Recognition of a DUF2283 domain by a nanobody

The site on this DUF2283 domain-containing protein, from candidate phyla bacteria, consists of strands and loops in which tyrosines and aliphatic side chains lie among acids and lysines. A binder must cover the nonpolar patches without stranding the charges beside them. All structures and outcomes here come from computation, and none from measured binding.

Target sequence: MIKNVNMKIQYDKIADAMYIYFKKGAVAQTKKISNRVLLDLDKEGNVLGMELLVASSQMSKKEIGKVSFEAPVYA

Starting nanobody: QVQLVESGGGVVQPGRSLRLSCAASGSISGLNFMGWYRQAPGKQRELVASIHTIVGTTNYADSVKGRFTISRDNSKNTMYLQMNSLKPEDTAVYYCYARSLSTDPDADNLFKNYWGQGTQVTVSS

Computed backbone of the complex, before any changes:
């Protein structure tokens, strides 16, 4: 089975950084939202990924390695 | 295949300064994060300073804020750590660290980590 993975979250324990991948694409620009939040954008401005720097100060260490996904139930 | 080579370590008296260098070579186009970590005997390796190589954002351990400065020379692919007002507590092996990031969701691991061999810094009278 080929899995179509559109979203992936991974924590870099060494850099204390979390990357949230939304979709595949070529990064045209990395935009600094703050000293702790970066966005990777394609040439049309769509978000490809987001990086959270100093992630342990922005969320609990117990939660960094865990993800819950809550979405509407579809028919 | 990234190689990191540190230099600039040595023995100095308290209050003096040192400048560490880390030259990066190889497949360096994917690197987006670099930093200095240190490990004293009997202690865990700890972050000293980091720099996001794309946007330039820096971060420092509280114990070195105001005394140490991380910087980068993009034309030489070299990162520096200027260490001023050195204290005996700064004695450690200092390691250069670099990270490449993949935005390909099919990759098993989005991060690849590279370490230098370390350079000894000793602060003693």
């Amino acid at each position: 089975m080929i899995k179509n993975v559109n979203m992936k979250i991974q924590y870099d324990k060494i850099a204390d950084a979390m990357y949230i991948y939304f979709k595949k694409g070529a990064v045209a620009q990395t935009k600094k939202i703050s000293n702790r939040v970066l966005l990777d954008l394609d040439k049309e401005g769509n978000v490809l990924g987001m990086e959270l720097l100093v992630a342990s100060s922005q969320m609990s260490k117990k939660e960094i390695g865990k993800v819950s996904f809550e979405a509407p139930v579809y028919a | 295949q990234v190689q990191l080579v540190e230099s600039g370590g040595g023995v100095v008296q308290p209050g003096r300064s040192l400048r560490l260098s880390c030259a990066a070579s190889g497949s360096i186009s994917g690197l987006n994060f670099m930093g200095w970590y240190r490990q004293a005997p009997g202690k865990q390796r700890e972050l000293v300073a980091s720099i996001h190589t794309i946007v330039g954002t820096t971060n420092y351990a509280d114990s070195v804020k105001g005394r140490f400065t991380i910087s980068r020379d993009n034309s030489k692919n070299t990162m520096y750590l200027q260490m001023n007002s050195l204290k005996p507590e700064d004695t450690a092996v200092y390691y250069c660290y670099a990270r490449s990031l993949s935005t390909d969701p099919d990759a098993d691991n989005l991060f690849k980590n590279y370490w230098g061999q370390g350079t000894q810094v000793t602060v003693s009278s």

Numbering is sequential along each chain, with no antibody scheme applied. Residues belong to the nanobody unless assigned to the target. At the start, CDR2 lies against target T30, K32, N35, L38 and L53. CDR3 covers target Y19 and Y21, and its R99 forms salt bridges with target D12 and E51. Each round alters the reference, the best design so far.

Round 1. N32→Y/L101→N/A107→Q/F111→Y involves CDR1 and CDR3. N32 grazes target E51, the backbone of A107 hydrogen-bonds to target K8, and L101 and F111 share target Y19, with F111 also reaching target Q10 and D12. The variant's predicted engagement with the target fades sharply, and it finds no reliable placement. Added polarity around the tyrosine may contribute, but no change is isolated.

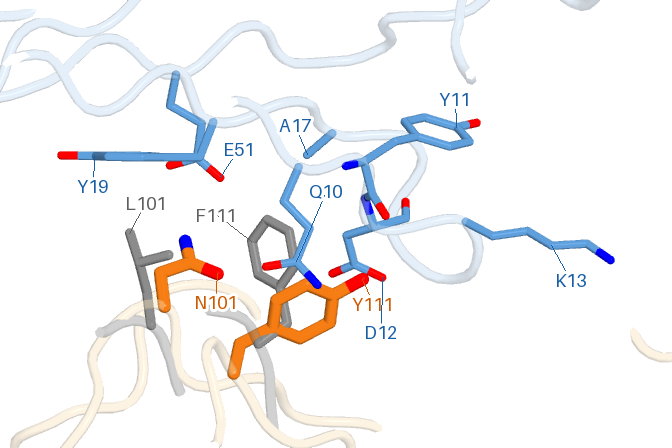
F111→Y and L101→N near target Q10, D12 and Y19, with the variant laid onto the earlier pose, old side chains in gray, new ones in orange and target residues in blue. Only one of the repeated predictions is pictured each time, with dashes for its possible hydrogen bonds; the text follows the consensus of the predictions, so the two can differ.

Round 2. T57→S/Y97→Q/L101→G/D104→E replaces residues that touch target N35, I14, Y19 and, lightly, Y21, respectively. It yields a binder expected to grip far less firmly than the reference, with no dependable pose. The first three changes all remove carbon from contact points, a plausible shared cost.

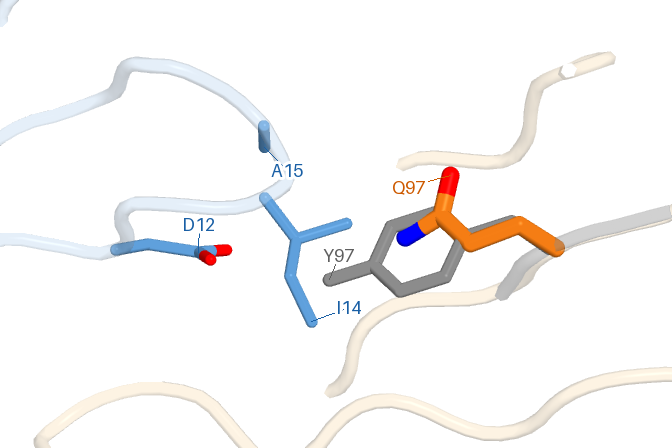
Y97→Q near target D12, I14 and A15, with the variant overlaid on the earlier pose.

Round 3. T57→I exchanges a hydroxyl for hydrocarbon at a CDR2 residue resting on target N35. The change appears favorable to predicted binding, and the variant becomes the reference. I57 keeps that contact and extends to target L53 and K32, while V55 lets go of the lysine. A larger aliphatic group probably suits the leucine and the methylenes of the lysine.

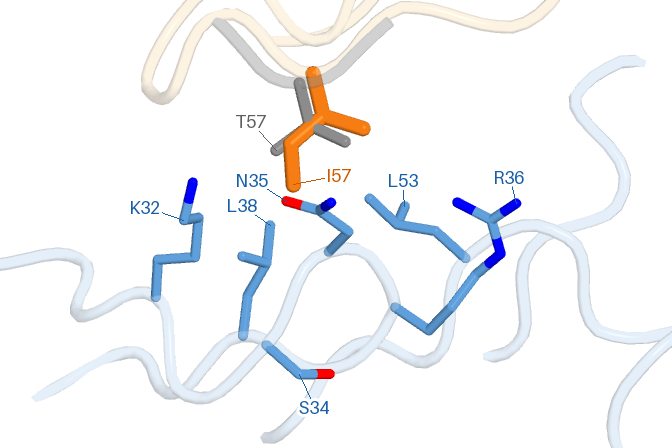
T57→I among target K32, N35, L38 and L53.

Round 4. L101→R/D104→M/D108→G/F111→R alters two residues lying on target Y19 and two aspartates whose backbones bond to target Y21 and Q10. Predicted affinity worsens, and the pose becomes uncertain. Two arginines may be poor substitutes for nonpolar cover, although the accompanying changes could matter too.

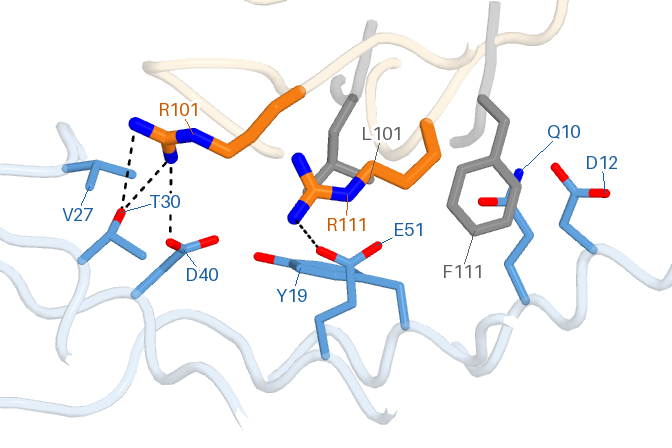
F111→R and L101→R near target D12, Y19, D40 and E51.

Round 5. Y97→D replaces a CDR3 ring that leans on target I14. Modelled engagement falls steeply, leaving no trustworthy pose. The carboxylate would sit beside a hydrophobic side chain and near target D12, so desolvation and charge repulsion are likely penalties.

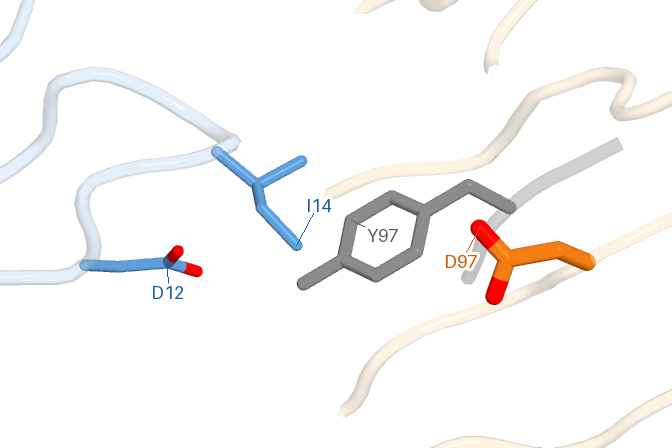
Y97→D beside target D12 and I14.

Round 6. I57→L/L101→P/F111→L/N113→T changes the CDR2 contact with target K32, N35 and L53, two contacts with target Y19, and an asparagine against target I14. The resulting binder is predicted to hold less firmly than the reference and cannot be placed with confidence. Proline may distort CDR3, and leucine offers less surface than phenylalanine, but their effects cannot be separated.

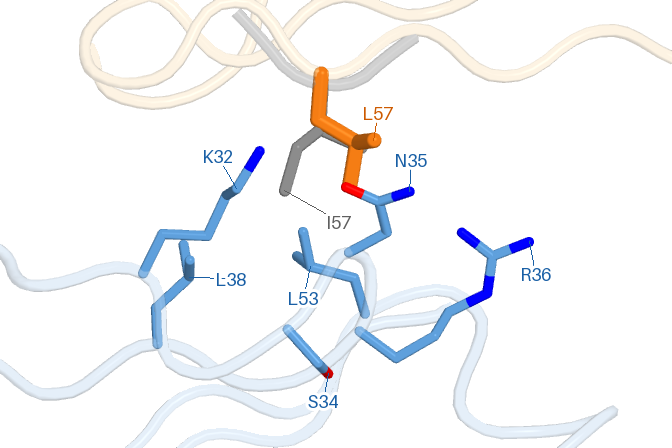
I57→L near target K32, N35 and L53, with the variant superposed on the earlier pose.

Round 7. N32→D/L101→I alters a marginal neighbor of target E51 and the leucine on target Y19. The pair seems inconsequential for computed binding and is not retained. I101 still meets the tyrosine, V55 regains target K32, and D32 brings a like charge close to target E51. Isoleucine apparently supplies adequate cover, and any repulsion is small or offset.

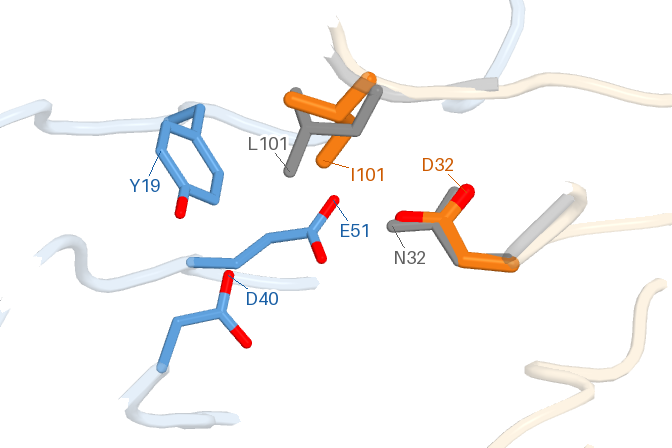
L101→I and N32→D near target Y19, D40 and E51.

Round 8. F33→V/F111→W shrinks the CDR1 residue on target A15 and enlarges the ring against target Q10, D12 and Y19. Expected affinity drops greatly, and no convincing complex emerges. A gap at the first position or crowding at the second could be responsible.

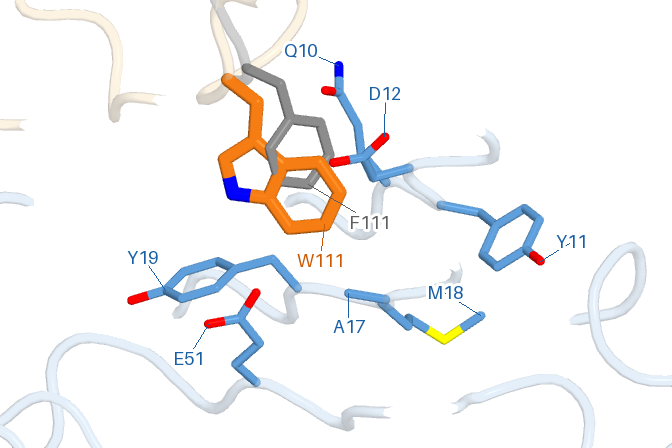
F111→W near target Q10, D12 and Y19, with the variant set onto the earlier pose.

Round 9. Y97→S/D108→E removes the ring from target I14 and lengthens a residue whose backbone bonds to target Q10. Engagement likely remains steady in the model, and the reference stands. S97 only skims the isoleucine, E108 loses its contact, and other CDR3 backbone bonds disappear. Meanwhile D106 pairs with target K24, N113 bonds to target D12 and T103 meets target V27, perhaps in compensation. The ring is dispensable here, which points to charge as the difficulty in round 5.

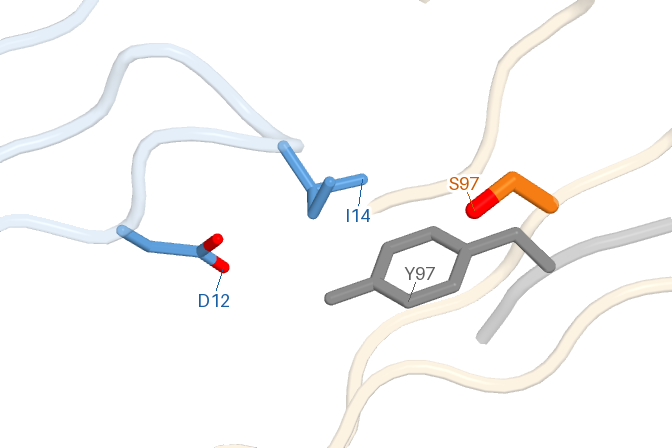
Y97→S beside target D12 and I14.

Round 10. D106→E lengthens a CDR3 acid in faint contact with target K8. This binder is predicted to grip about as firmly as the reference, which stays. E106 brushes target K3 and K8, probably too loosely for the extra reach to count.

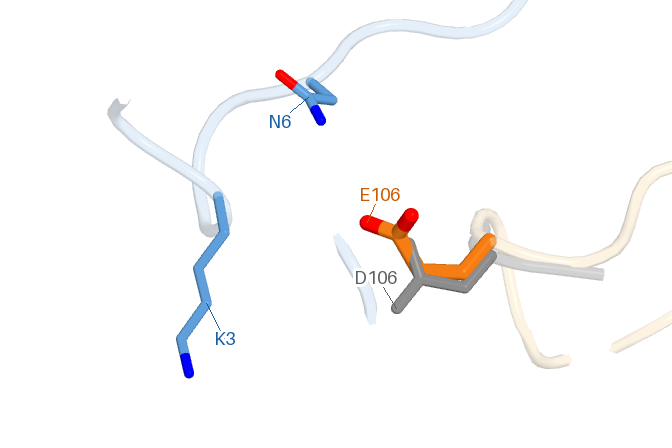
D106→E near target K3 and N6.

Round 11. F33→Y/V55→T/R99→S/D108→I alters contacts with target A15, target T30 and L38, the target acids D12 and E51, and target Q10, respectively. The set appears neutral for predicted binding and is not carried forward. S99 forfeits the salt bridges, but Y33 hydrogen-bonds to target E51 and spreads onto target A17 and L53. T55 retains only target L38, and I108 keeps the backbone bond. The tyrosine may make up for the missing arginine.

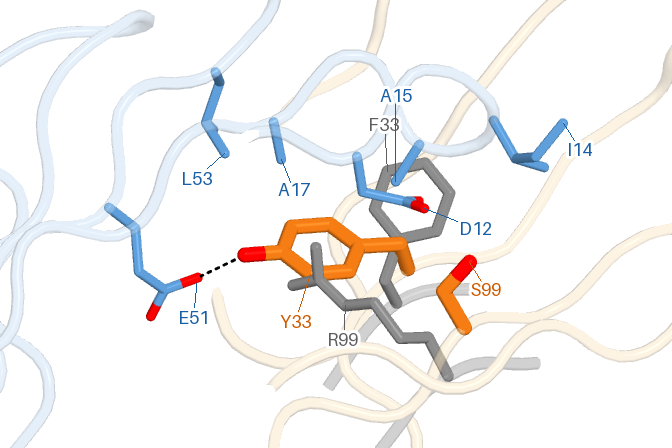
F33→Y and R99→S near target D12, A15, A17, E51 and L53.

Round 12. N32→Y/L101→P/D104→T/L110→P affects residues near target E51, Y19 and Y21, together with L110, which covers target K8, Q10 and Y21 and bonds to that glutamine through its backbone. Computed affinity is much worse, with the pose unresolved. Proline lacks an amide hydrogen and restricts the chain, so two of them may disrupt the fit of CDR3.

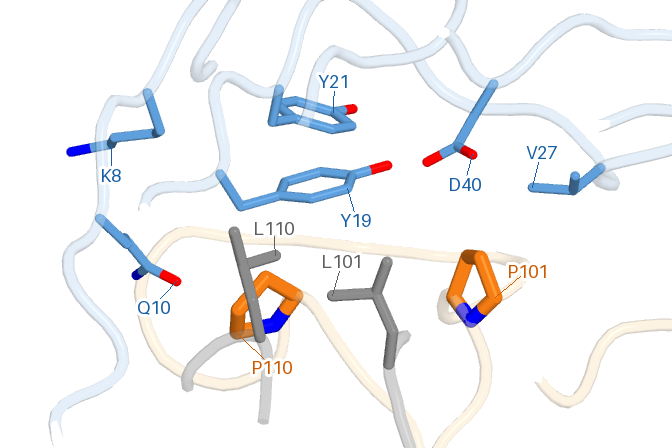
L110→P and L101→P near target K8, Q10, Y19 and Y21.

Round 13. S100→F/L101→P/S102→T/F111→L changes two serines with little or no target contact, along with L101 and F111 on target Y19. Predicted engagement weakens, and no placement is reliable. The changes shared with round 6, at 101 and 111, again suggest that cover of this tyrosine is sensitive.

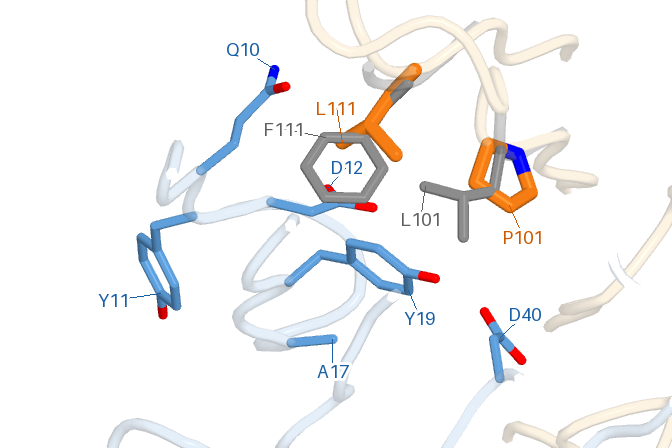
F111→L and L101→P near target Q10, D12 and Y19.

Round 14. P105→S/D108→V/N109→D/K112→D lies wholly in CDR3. P105 rests on target Y21 and K24, with a backbone bond to target K8. D108 has a backbone bond to target Q10, N109 grazes that glutamine, and K112 has no lasting partner. The variant is expected to grip more firmly and becomes the reference. S105 withdraws to light contact, while the V108 backbone bonds to both target K8 and Q10, T103 gains target Y19, and Y97 bonds to target D12. Since D109 and D112 contribute little direct contact, the loop may simply settle better, with no single change clearly responsible.

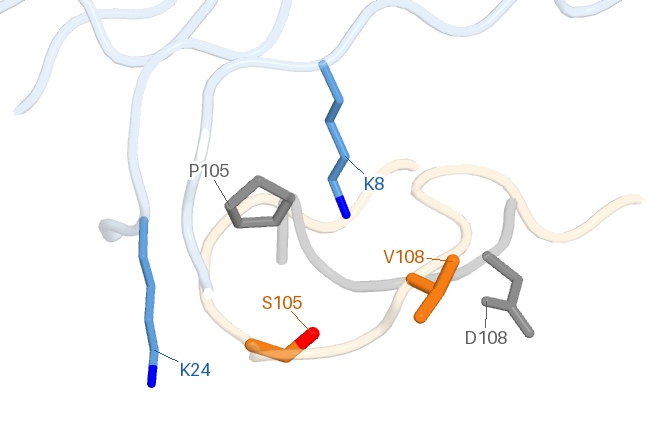
P105→S and D108→V near target K8 and K24, with the old binder laid onto the new pose.

Round 15. I54→K/S100→L alters a CDR2 residue on target T30 and a CDR3 serine without a steady partner. The pair seems favorable to modelled binding and enters the reference. K54 still lies on the threonine, L100 makes no stable contact, and both the bond from Y97 to target D12 and the packing of F111 on target Q10 lapse. The contacts do not explain the gain.

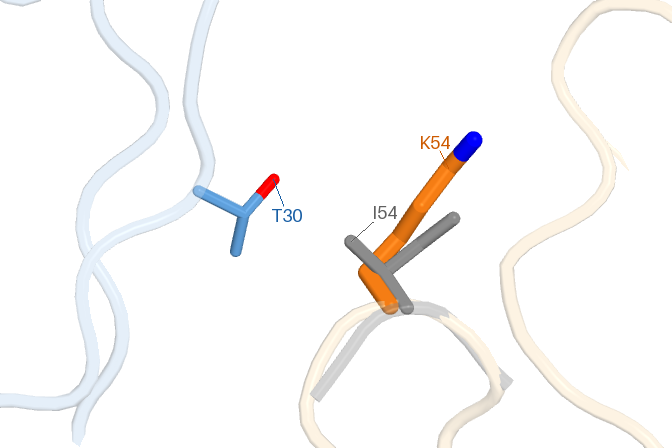
I54→K beside target T30.

Round 16. T103→E/F111→L replaces a threonine that nestles against target Y19 and Y21 and hydrogen-bonds to the backbone of target G25, and the ring on target D12 and Y19. Predicted affinity declines, so both changes are dropped. E103 loses all steady contact, neighboring D104 leaves target G25 and A26, and L111 shifts to target Q10. Both the release of the target loop and the reduced cover of the tyrosine probably contribute.

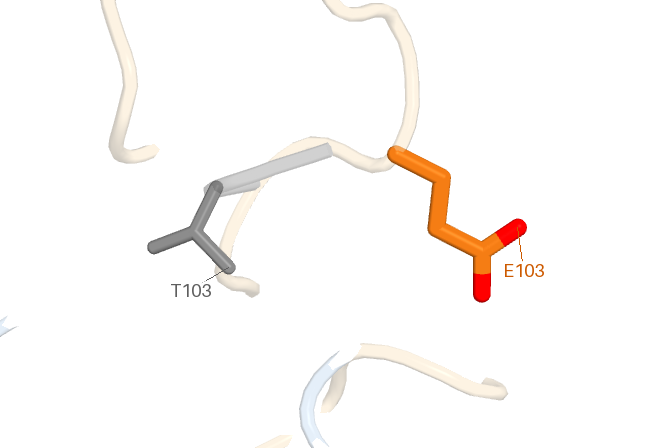
T103→E, with the old binder laid onto the new pose and no target residue close enough to draw.

Round 17. I57→L moves the branch point of the side chain touching target K32, N35 and L53. Computed engagement stays about level, and isoleucine is kept. L57 retains target K32 and N35 but misses L53, suggesting that aliphatic bulk matters more than that particular contact. This change is therefore an unlikely cause of the loss in round 6.

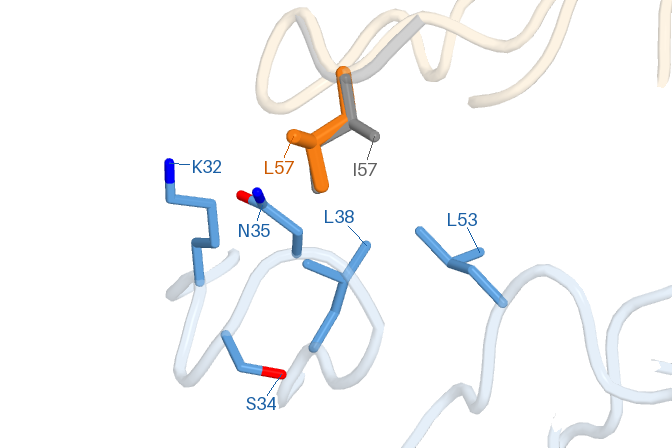
I57→L among target K32, N35, L38 and L53.

The best design is the round 15 variant, carrying I54→K/T57→I/S100→L/P105→S/D108→V/N109→D/K112→D. It is predicted to bind far better than the start, with moderate confidence in its interface.

Final nanobody: QVQLVESGGGVVQPGRSLRLSCAASGSISGLNFMGWYRQAPGKQRELVASIHTKVGITNYADSVKGRFTISRDNSKNTMYLQMNSLKPEDTAVYYCYARLLSTDSDAVDLFDNYWGQGTQVTVSS

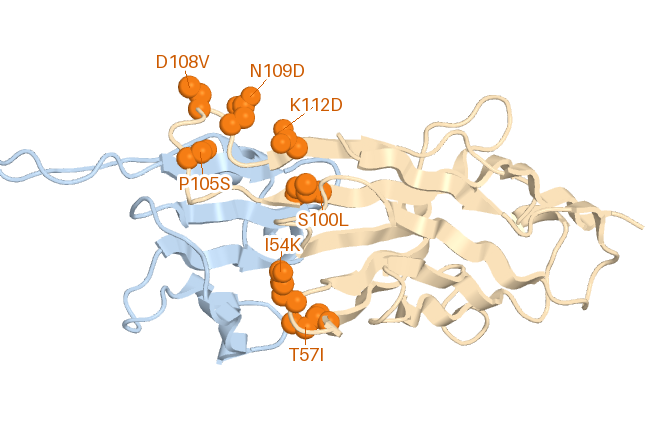
The final complex, with the target in pale blue, the nanobody in pale orange and side chains that differ from the start as orange spheres.

For this target, the predictions favor isoleucine or leucine at 57, against target K32 and N35, and nonpolar cover of target Y19 and Y21 by L101 (or isoleucine), L110 and F111. They favor a CDR3 whose backbone bonds to target K8 and Q10 through 107, 108 and 110, and to target G25 through T103 and D104. The target acids D12 and E51 are met by R99, with H52 also bonding to the latter, although a variant with serine at 99 and tyrosine at 33 fares comparably. Target I14 is enclosed by Y97 and the framework residues Y37 and W115.

The clearest thing to avoid is aspartate at 97, where serine can be tolerated. Proline at 101 or 110, glutamate at 103 and every tested replacement of F111 occur only in variants predicted to bind less well, though always alongside other changes.